User: How does a binder grip a surface where flexible, oily methionines lie beside charged side chains? That is the problem at this site on a DUF2383 domain-containing protein from Eubacteriales.

The target sequence is: MTTHPDTLNLLRETDLGVQMGLYTFDQLLDRIKDDRLKQIVTASRNDHRRLQGELRDLIKGYGSYEEDPSLMTKAMAWMTGNMKMSMDDSDQTAADIITRGCDMGTKTLYKYMNQYDHADLSVRDTARKLIAAEEDLEKQLHPFL

The starting minibinder, 63 residues long, is: SKIIKKLADIFYRLEDIAFEVLQKIRDGDSKNSKRDRRKLKILFKLMHSVAKIIKKLRKKEKQ

Computed backbone of the complex, before any changes:
């Protein structure tokens, strides 16, 4: 059975999005002070870990390979996040970092869902789950901006 | 303070540009890859400088 390239491309981009989200949560969680905000971000990290598991199963099922985010992408995210927290070590800054990531992540994933419109339903459904998770996270973070 | 807000605006504008350059590199525009990596390095240095100035100014305001 031949897998459409759209399926593999959307799977890769969705997986990279989840990995970058998890990377951001791991950078910020121990710097968050408000217990409610910490609980929201922890719950979202758990949601992203569940999606990561779904994506790994799909990657295995398609005979694909898990890709890491580029070293340059991770380094830039890590350094700019640290710079922002050094400028203003506040929960407001942490919430701003996360909501900006949610905005970029959802915009990017909608673009790829349109571009890779022949992707299998299983991958498209997982991409929609990620979008929903990040939109829900952003809504919950509004009071902390 | 007004100065800190303006510097923060500059930082975020630099970050937006840096992410655009990074996306170009990721998309495989090999014709400009060396120049784009140099540009990204310069942008990062500028961002770091602006962040340090903001940190210093906030410390003075808290005296």
């Amino acid at each position: 059975m031949t897998t459409h390239p759209d399926t593999l491309n959307l799977l890769r981009e969705t997986d990279l999005g989840v990995q970058m989200g998890l990377y951001t949560f791991d950078q910020l969680l121990d710097r968050i002070k408000d217990d409610r905000l910490k609980q929201i971000v922890t719950a979202s990290r758990n949601d992203h870990r569940r999606l990561q598991g779904e994506l790994r199963d799909l990657i295995k099922g398609y005979g694909s390979y898990e890709e890491d985010p580029s070293l340059m992408t991770k380094a830039m995210a890590w350094m700019t996040g640290n710079m922002k927290m050094s400028m203003d070590d506040s929960d407001q800054t942490a919430a701003d970092i996360i909501t900006r990531g949610c905005d970029m992540g959802t915009k990017t994933l909608y673009k790829y869902m349109n571009q890779y419109d022949h992707a299998d339903l299983s991958v498209r459904d997982t991409a929609r789950k990620l979008i929903a998770a990040e939109e829900d996270l952003e809504k919950q973070l509004h009071p902390f901006l | 303070s007004k100065i800190i807000k303006k510097l923060a605006d500059i930082f975020y504008r630099l970050e937006d540009i840096a992410f655009e350059v990074l996306q170009k590199i990721r998309d495989g525009d090999s014709k400009n890859s060396k120049r784009d990596r140099r540009k990204l390095k310069i942008l990062f240095k500028l961002m770091h400088s602006v962040a340090k100035i903001i940190k210093k100014l906030r410390k003075k305001e808290k005296q």

Model: In principle, it covers the methionines while leaving each charge with water or a partner. Here, the binder's first helix sets Phe11 against target Met83, Lys84 and Met87, and pairs Glu15 with Lys84. Its second helix runs from target Met72 past Met79 and Met83 to Met87 and Asp88. All structures and binding outcomes here are computed, not measured, and may be mistaken.

User: What does Met47Tyr do in the binder's second helix?

Model: It is predicted to be harmless, about level with the template, meaning the best design so far. Tyrosine keeps methionine's contact with target Thr80 and also reaches Met83. Elsewhere, salt bridges form to target Arg100, while binder Phe11 loses target Met83 and binder Ala18 loses target Met76. Such gains and losses may cancel. The starting design remains the template.

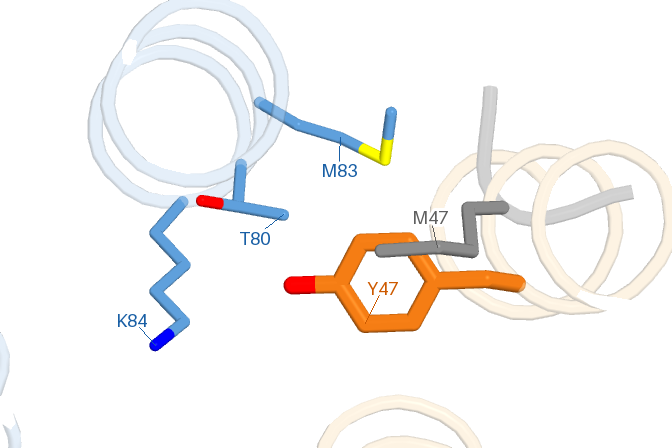
Met47Tyr is shown near target Thr80, Met83 and Lys84, with the old side chain gray, the new one orange and target residues blue. In every panel, a dashed line is a polar contact in that particular model; some don't hold up in repeat predictions, and the text doesn't count them.

User: And His48Lys, next door?

Model: The predicted effect is neutral, so the template stays. Histidine and lysine both rest against target Met83, suggesting that lysine's carbon chain can stand in for the ring.

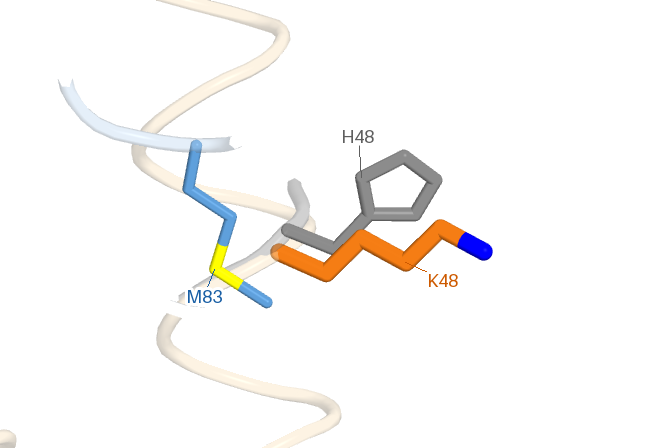
His48Lys is shown beside target Met83.

User: What about Ile54Glu, farther along that helix?

Model: This swap is predicted to be harmful and is dropped. Glutamate still meets target Met87, but puts a charge where isoleucine offers hydrocarbon, probably a poor match for methionine. Binder Arg58 also loses its salt bridge to target Asp88, although binder Asp16 gains one to target Arg100.

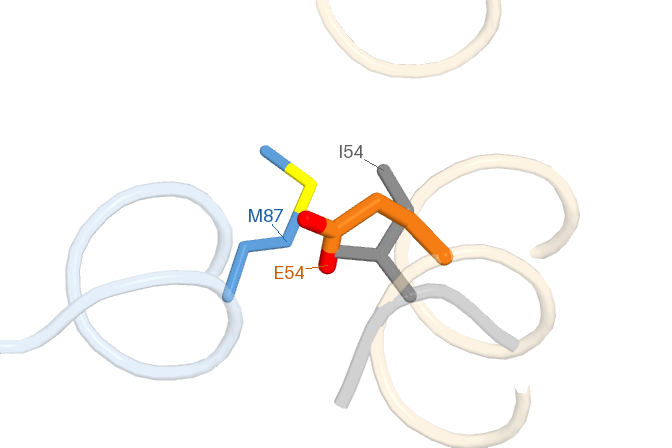
Ile54Glu is shown beside target Met87.

User: How does Ile54Leu fare?

Model: Its predicted effect is negative too, and isoleucine stays. Leucine preserves the contact with target Met87, and binder Asp16 again pairs with target Arg100, so the contacts don't explain the decline. Shape may matter, since leucine branches farther from the backbone.

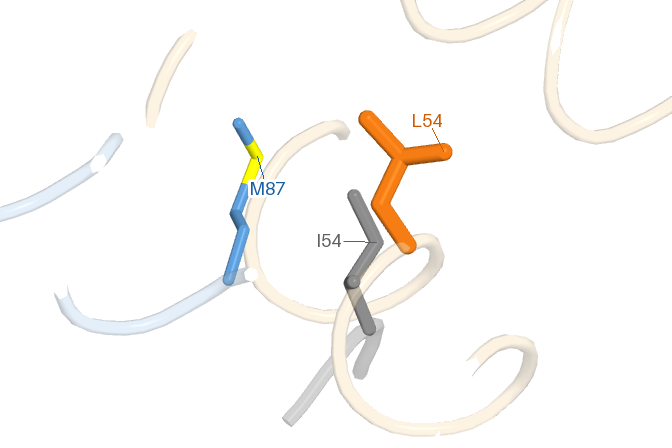
Ile54Leu is shown with target Met87.

User: What happens with Ala51Val, one turn back?

Model: It is predicted to be harmful, so the template keeps alanine. Both side chains lie against target Met83 and Met87, but valine's extra methyl groups may crowd the spot. That would fit the loss of the salt bridge between binder Arg58 and target Asp88, despite some new contacts from the first helix.

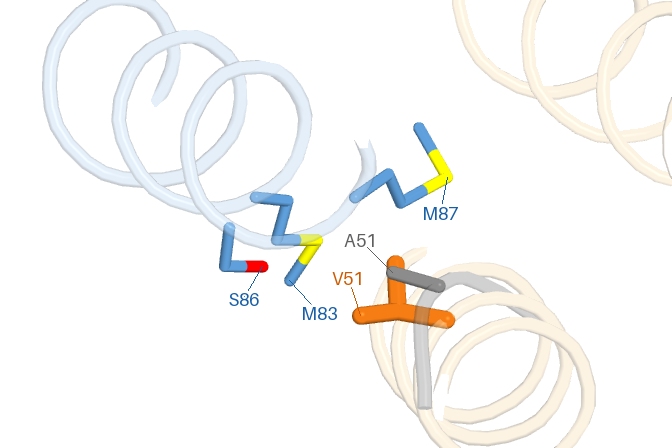
Ala51Val is shown among target Met83, Ser86 and Met87.

User: In the first helix, what does Glu15Gln do?

Model: The predicted effect is negative, and the swap is left out. Glutamate forms a salt bridge with target Lys84, and glutamine has a similar shape without the charge. Losing that attraction is a plausible cause, but the mutant cannot be placed reliably on the target, so its contacts are unknown.

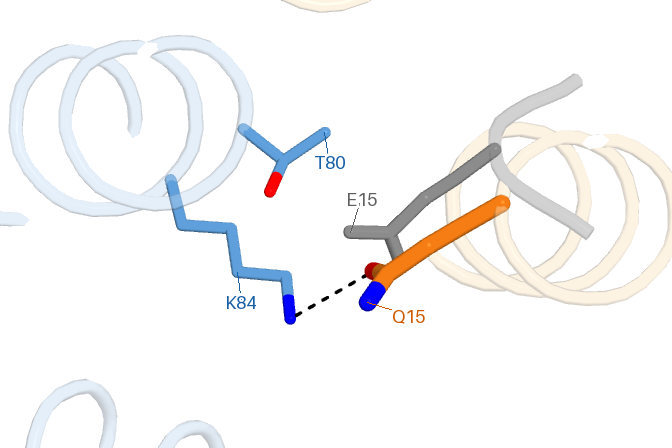
Glu15Gln is shown near target Thr80 and Lys84.

User: And Phe11Glu, in the same helix?

Model: That is predicted to be very harmful, and phenylalanine stays. Its ring lies against target Met83, Lys84 and Met87. Glutamate probably cannot replace that broad nonpolar cover, even with a lysine nearby, though how this mutant would sit is uncertain.

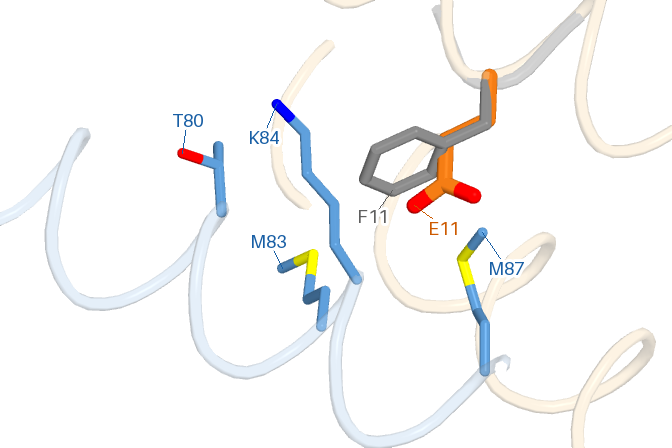
The Phe11Glu mutant is laid onto the template's pose, with target Thr80, Met83, Lys84 and Met87.

User: What comes of Ile54Val in the second helix?

Model: It is predicted to be helpful, and this mutant becomes the template. Valine retains the contact with target Met87. Taken with glutamate and leucine, this suggests a preference for a compact nonpolar side chain branched near the backbone. A close approach of like charges, binder Arg26 and target Arg12, also disappears, though far from the swap.

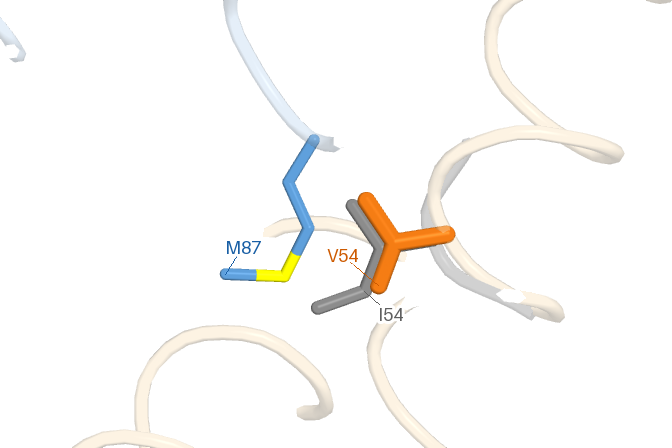
Ile54Val is shown beside target Met87.

User: Suppose Tyr12His and Gln23Asn in the first helix come with Ala51Gly in the second?

Model: Together their predicted effect is strongly negative, and none is kept. Binder Tyr12 lies against target Lys84 and Arg100 and hydrogen-bonds to Asp96, whereas histidine holds only Arg100, adding a hydrogen bond there. Binder Asn23 loses glutamine's faint contact with target Tyr112. Glycine gives up target Met83, only grazes Met87 and may loosen the helix. A new salt bridge from binder Asp27 to target Lys111 apparently doesn't compensate, and no single swap can be blamed.

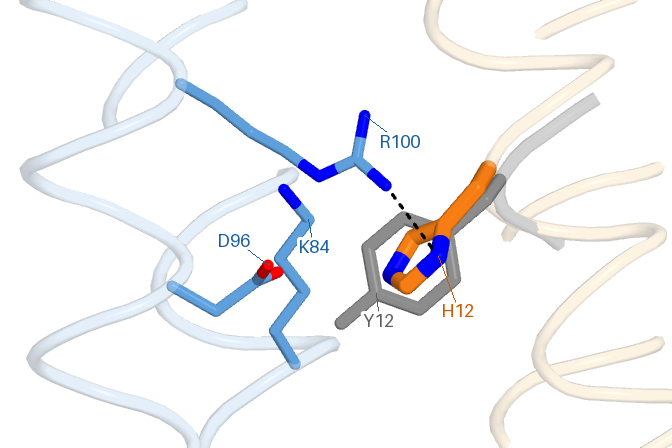
Tyr12His is shown with target Lys84, Asp96 and Arg100.

User: How about Phe44Leu, in the second helix?

Model: The predicted effect is positive, so Leu44 joins Val54 in the template. Both phenylalanine and leucine touch target Met79, leaving no change in contacts to explain the gain. The smaller nonpolar side chain may simply fit more easily.

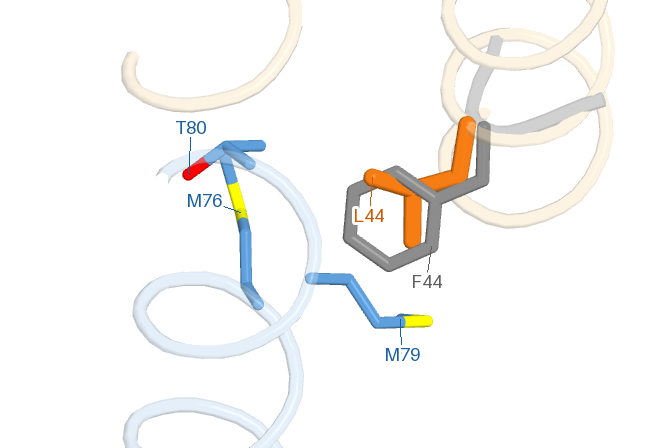
Phe44Leu is shown near target Met76, Met79 and Thr80.

User: What does Arg58Lys do near that helix's end?

Model: It is predicted to be harmless, with no clear gain, and the template keeps arginine. Lysine makes the same salt bridge to target Asp88 and hydrogen bond to the backbone of Met87, so either positive group seems to serve. Binder Ala18 and Leu44 slip from target Met76 and Met79, respectively, at no evident cost.

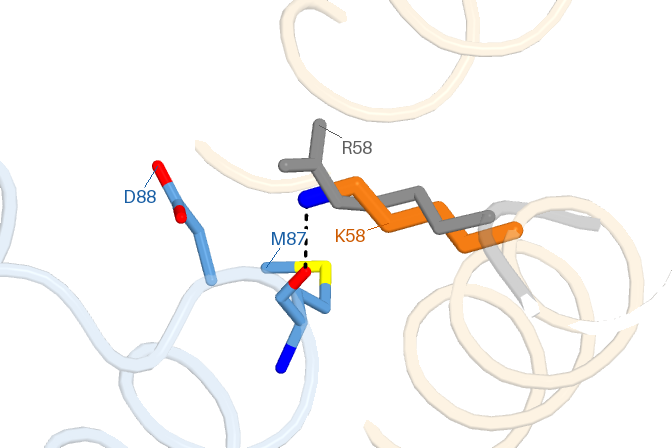
Arg58Lys is shown with target Met87 and Asp88.

User: And Ile10Arg and Glu20Ala in the first helix, plus His48Ser?

Model: The combination has a neutral predicted effect and is not carried forward. Binder positions 10 and 20 have no lasting contact with the target before or after. Serine, like histidine, touches target Met83, again suggesting that position 48 is tolerant. Binder Leu44 loses its hold on target Met79.

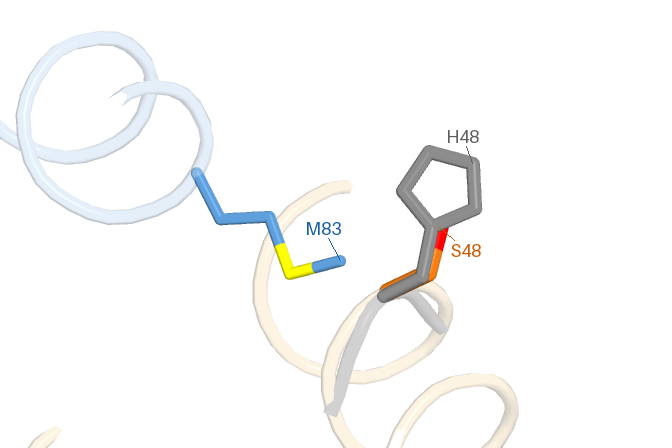
His48Ser is shown beside target Met83.

User: What about Ile25Pro, in the first helix?

Model: This one is predicted to be very harmful, and isoleucine stays. In the template it rests on target Met72, a contact proline loses. Proline also lacks the backbone hydrogen needed for helical hydrogen bonding, so it may distort the helix. New contacts elsewhere with target Arg100 and Met76 don't rescue the mutant.

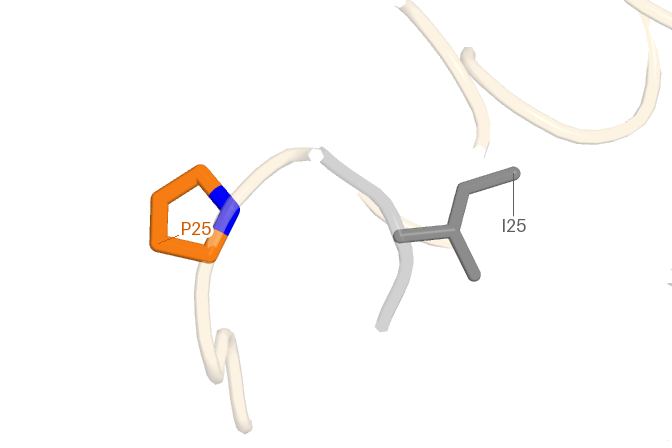
Ile25Pro is shown with the old binder laid onto the new pose and no target residue close enough to draw.

User: What does Ile10Arg do alone?

Model: By itself it is predicted to be harmless, leaving the template unchanged. Neither side chain steadily engages the target, which probably explains why adding a charge matters so little.

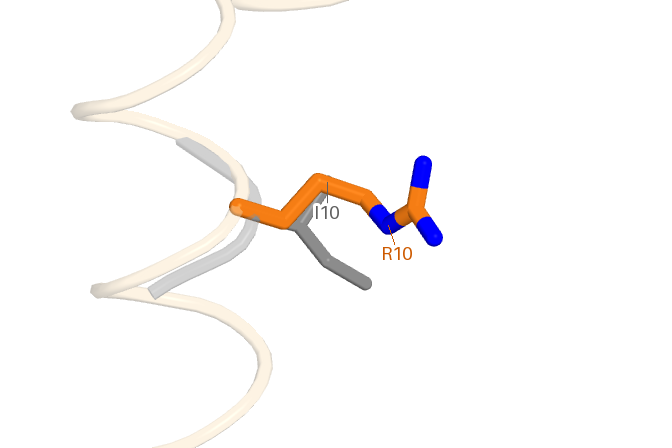
Ile10Arg is shown with no target residue close enough to draw.

User: How do Arg13Glu, Arg37Gln and His48Ser fare together?

Model: Their predicted effect is negative, and all are dropped. Binder position 13, in the first helix, has no steady target contact either way. In the second, Gln37 and Ser48 maintain the old contacts with target Met72 and Met83, so contacts offer no explanation. Ser48 is tolerated in an earlier mutant, which casts suspicion on the arginine swaps and their shift toward negative charge without isolating either.

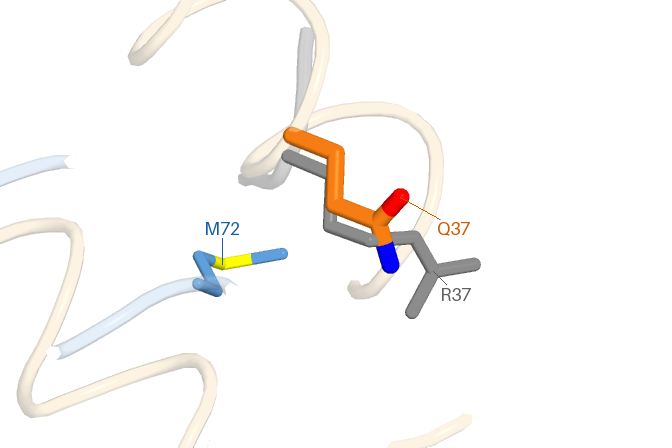
Arg37Gln is shown beside target Met72.

User: What happens with Leu44Asp?

Model: It is predicted to be harmful, so leucine stays. Where leucine sits against target Met79, aspartate only brushes Met79 and Met83, and a short charged group probably suits these oily neighbors poorly. Binder Leu40 also loses target Met72, although the first helix gains hydrogen bonds to target Thr80 and Asp96.

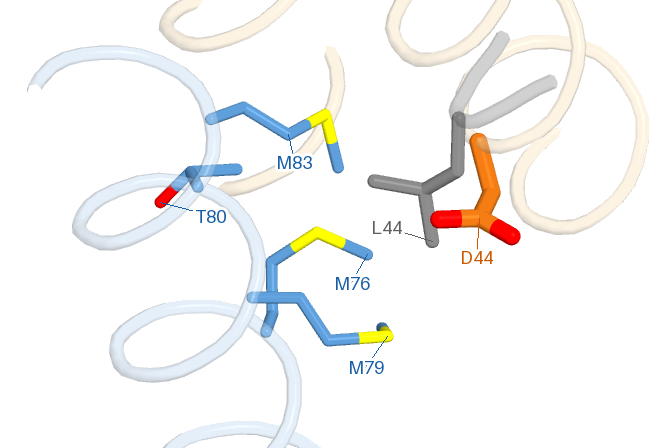
Leu44Asp is shown among target Met76, Met79, Thr80 and Met83.

User: What about Phe19Leu and Asp27Asn in the first helix, with Arg58Lys?

Model: The set is predicted to be helpful, and all three enter the template. Binder Leu19 keeps phenylalanine's contact with target Met76 but not Met104, and Asn27 gives up aspartate's light touch on target Tyr112. Binder Lys58 preserves the links to target Met87 and Asp88, while Leu44 eases away from target Met79. Since Arg58Lys alone is neutral, the gain may involve the other swaps, but neither is isolated and the contacts don't explain it.

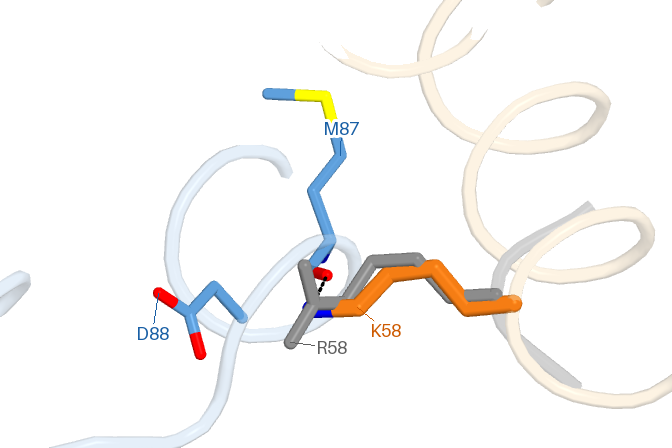
Arg58Lys is shown in this combined mutant with target Met87 and Asp88.

User: And Leu44Tyr?

Model: The predicted effect is negative, and the template keeps leucine. Here leucine only skims target Met76, Met79, Thr80 and Met83, whereas tyrosine presses against Met76 and Met79, so closer contact need not be better. With phenylalanine and aspartate also faring worse than leucine, the position seems to prefer a medium-sized nonpolar side chain.

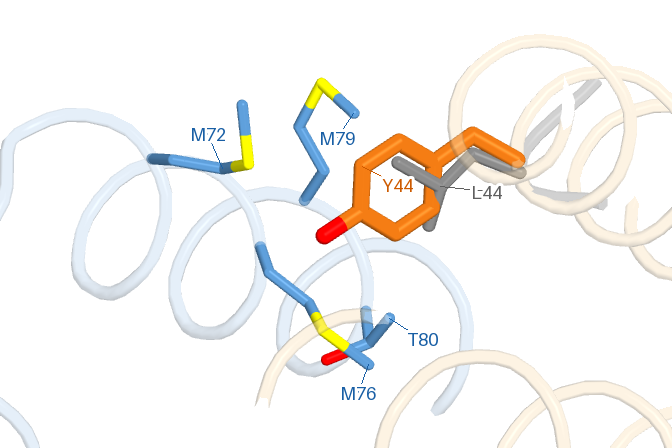
Leu44Tyr is shown with target Met72, Met76, Met79 and Thr80.

User: Which design comes out best overall?

Model: The one carrying Phe19Leu, Asp27Asn, Phe44Leu, Ile54Val and Arg58Lys is predicted to be far better than the start, with a confidently modelled interface.

Its sequence is: SKIIKKLADIFYRLEDIALEVLQKIRNGDSKNSKRDRRKLKILLKLMHSVAKIVKKLKKKEKQ

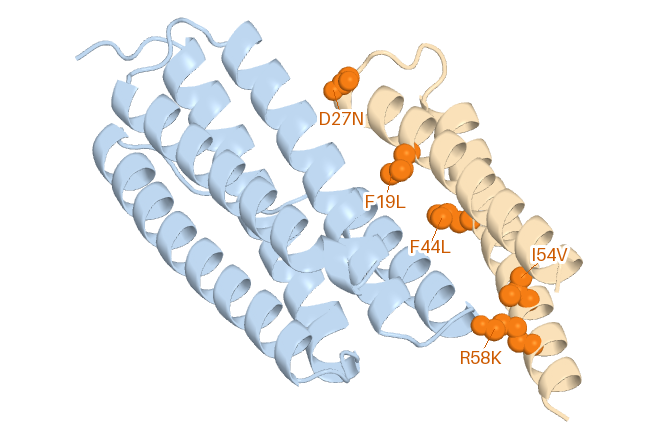
The whole final complex is shown with the target pale blue, the binder pale orange and side chains that differ from the start as orange spheres.

User: So what does this target want from a binder?

Model: The predictions favor well-fitted nonpolar cover for its methionines, with complementary charges alongside. On the binder's first helix, that means aromatic Phe11 against target Met83 and Met87, Tyr12 against target Lys84 and Arg100, and negative Glu15 paired with Lys84. Binder Ala18, Leu19, Leu22 and Ile25 cover the patch formed by target Met72 and Met76.

On the second helix, they favor medium-sized leucine at 44, small alanine at 51, compact valine at 54 and either arginine or lysine at 58, facing target Asp88. Binder positions 10, 47 and 48 tolerate the swaps tried.

They argue against acidic groups at binder positions 11, 44 and 54, removing the charge at 15, extra bulk at 44, 51 or 54, and proline at 25 in the first helix.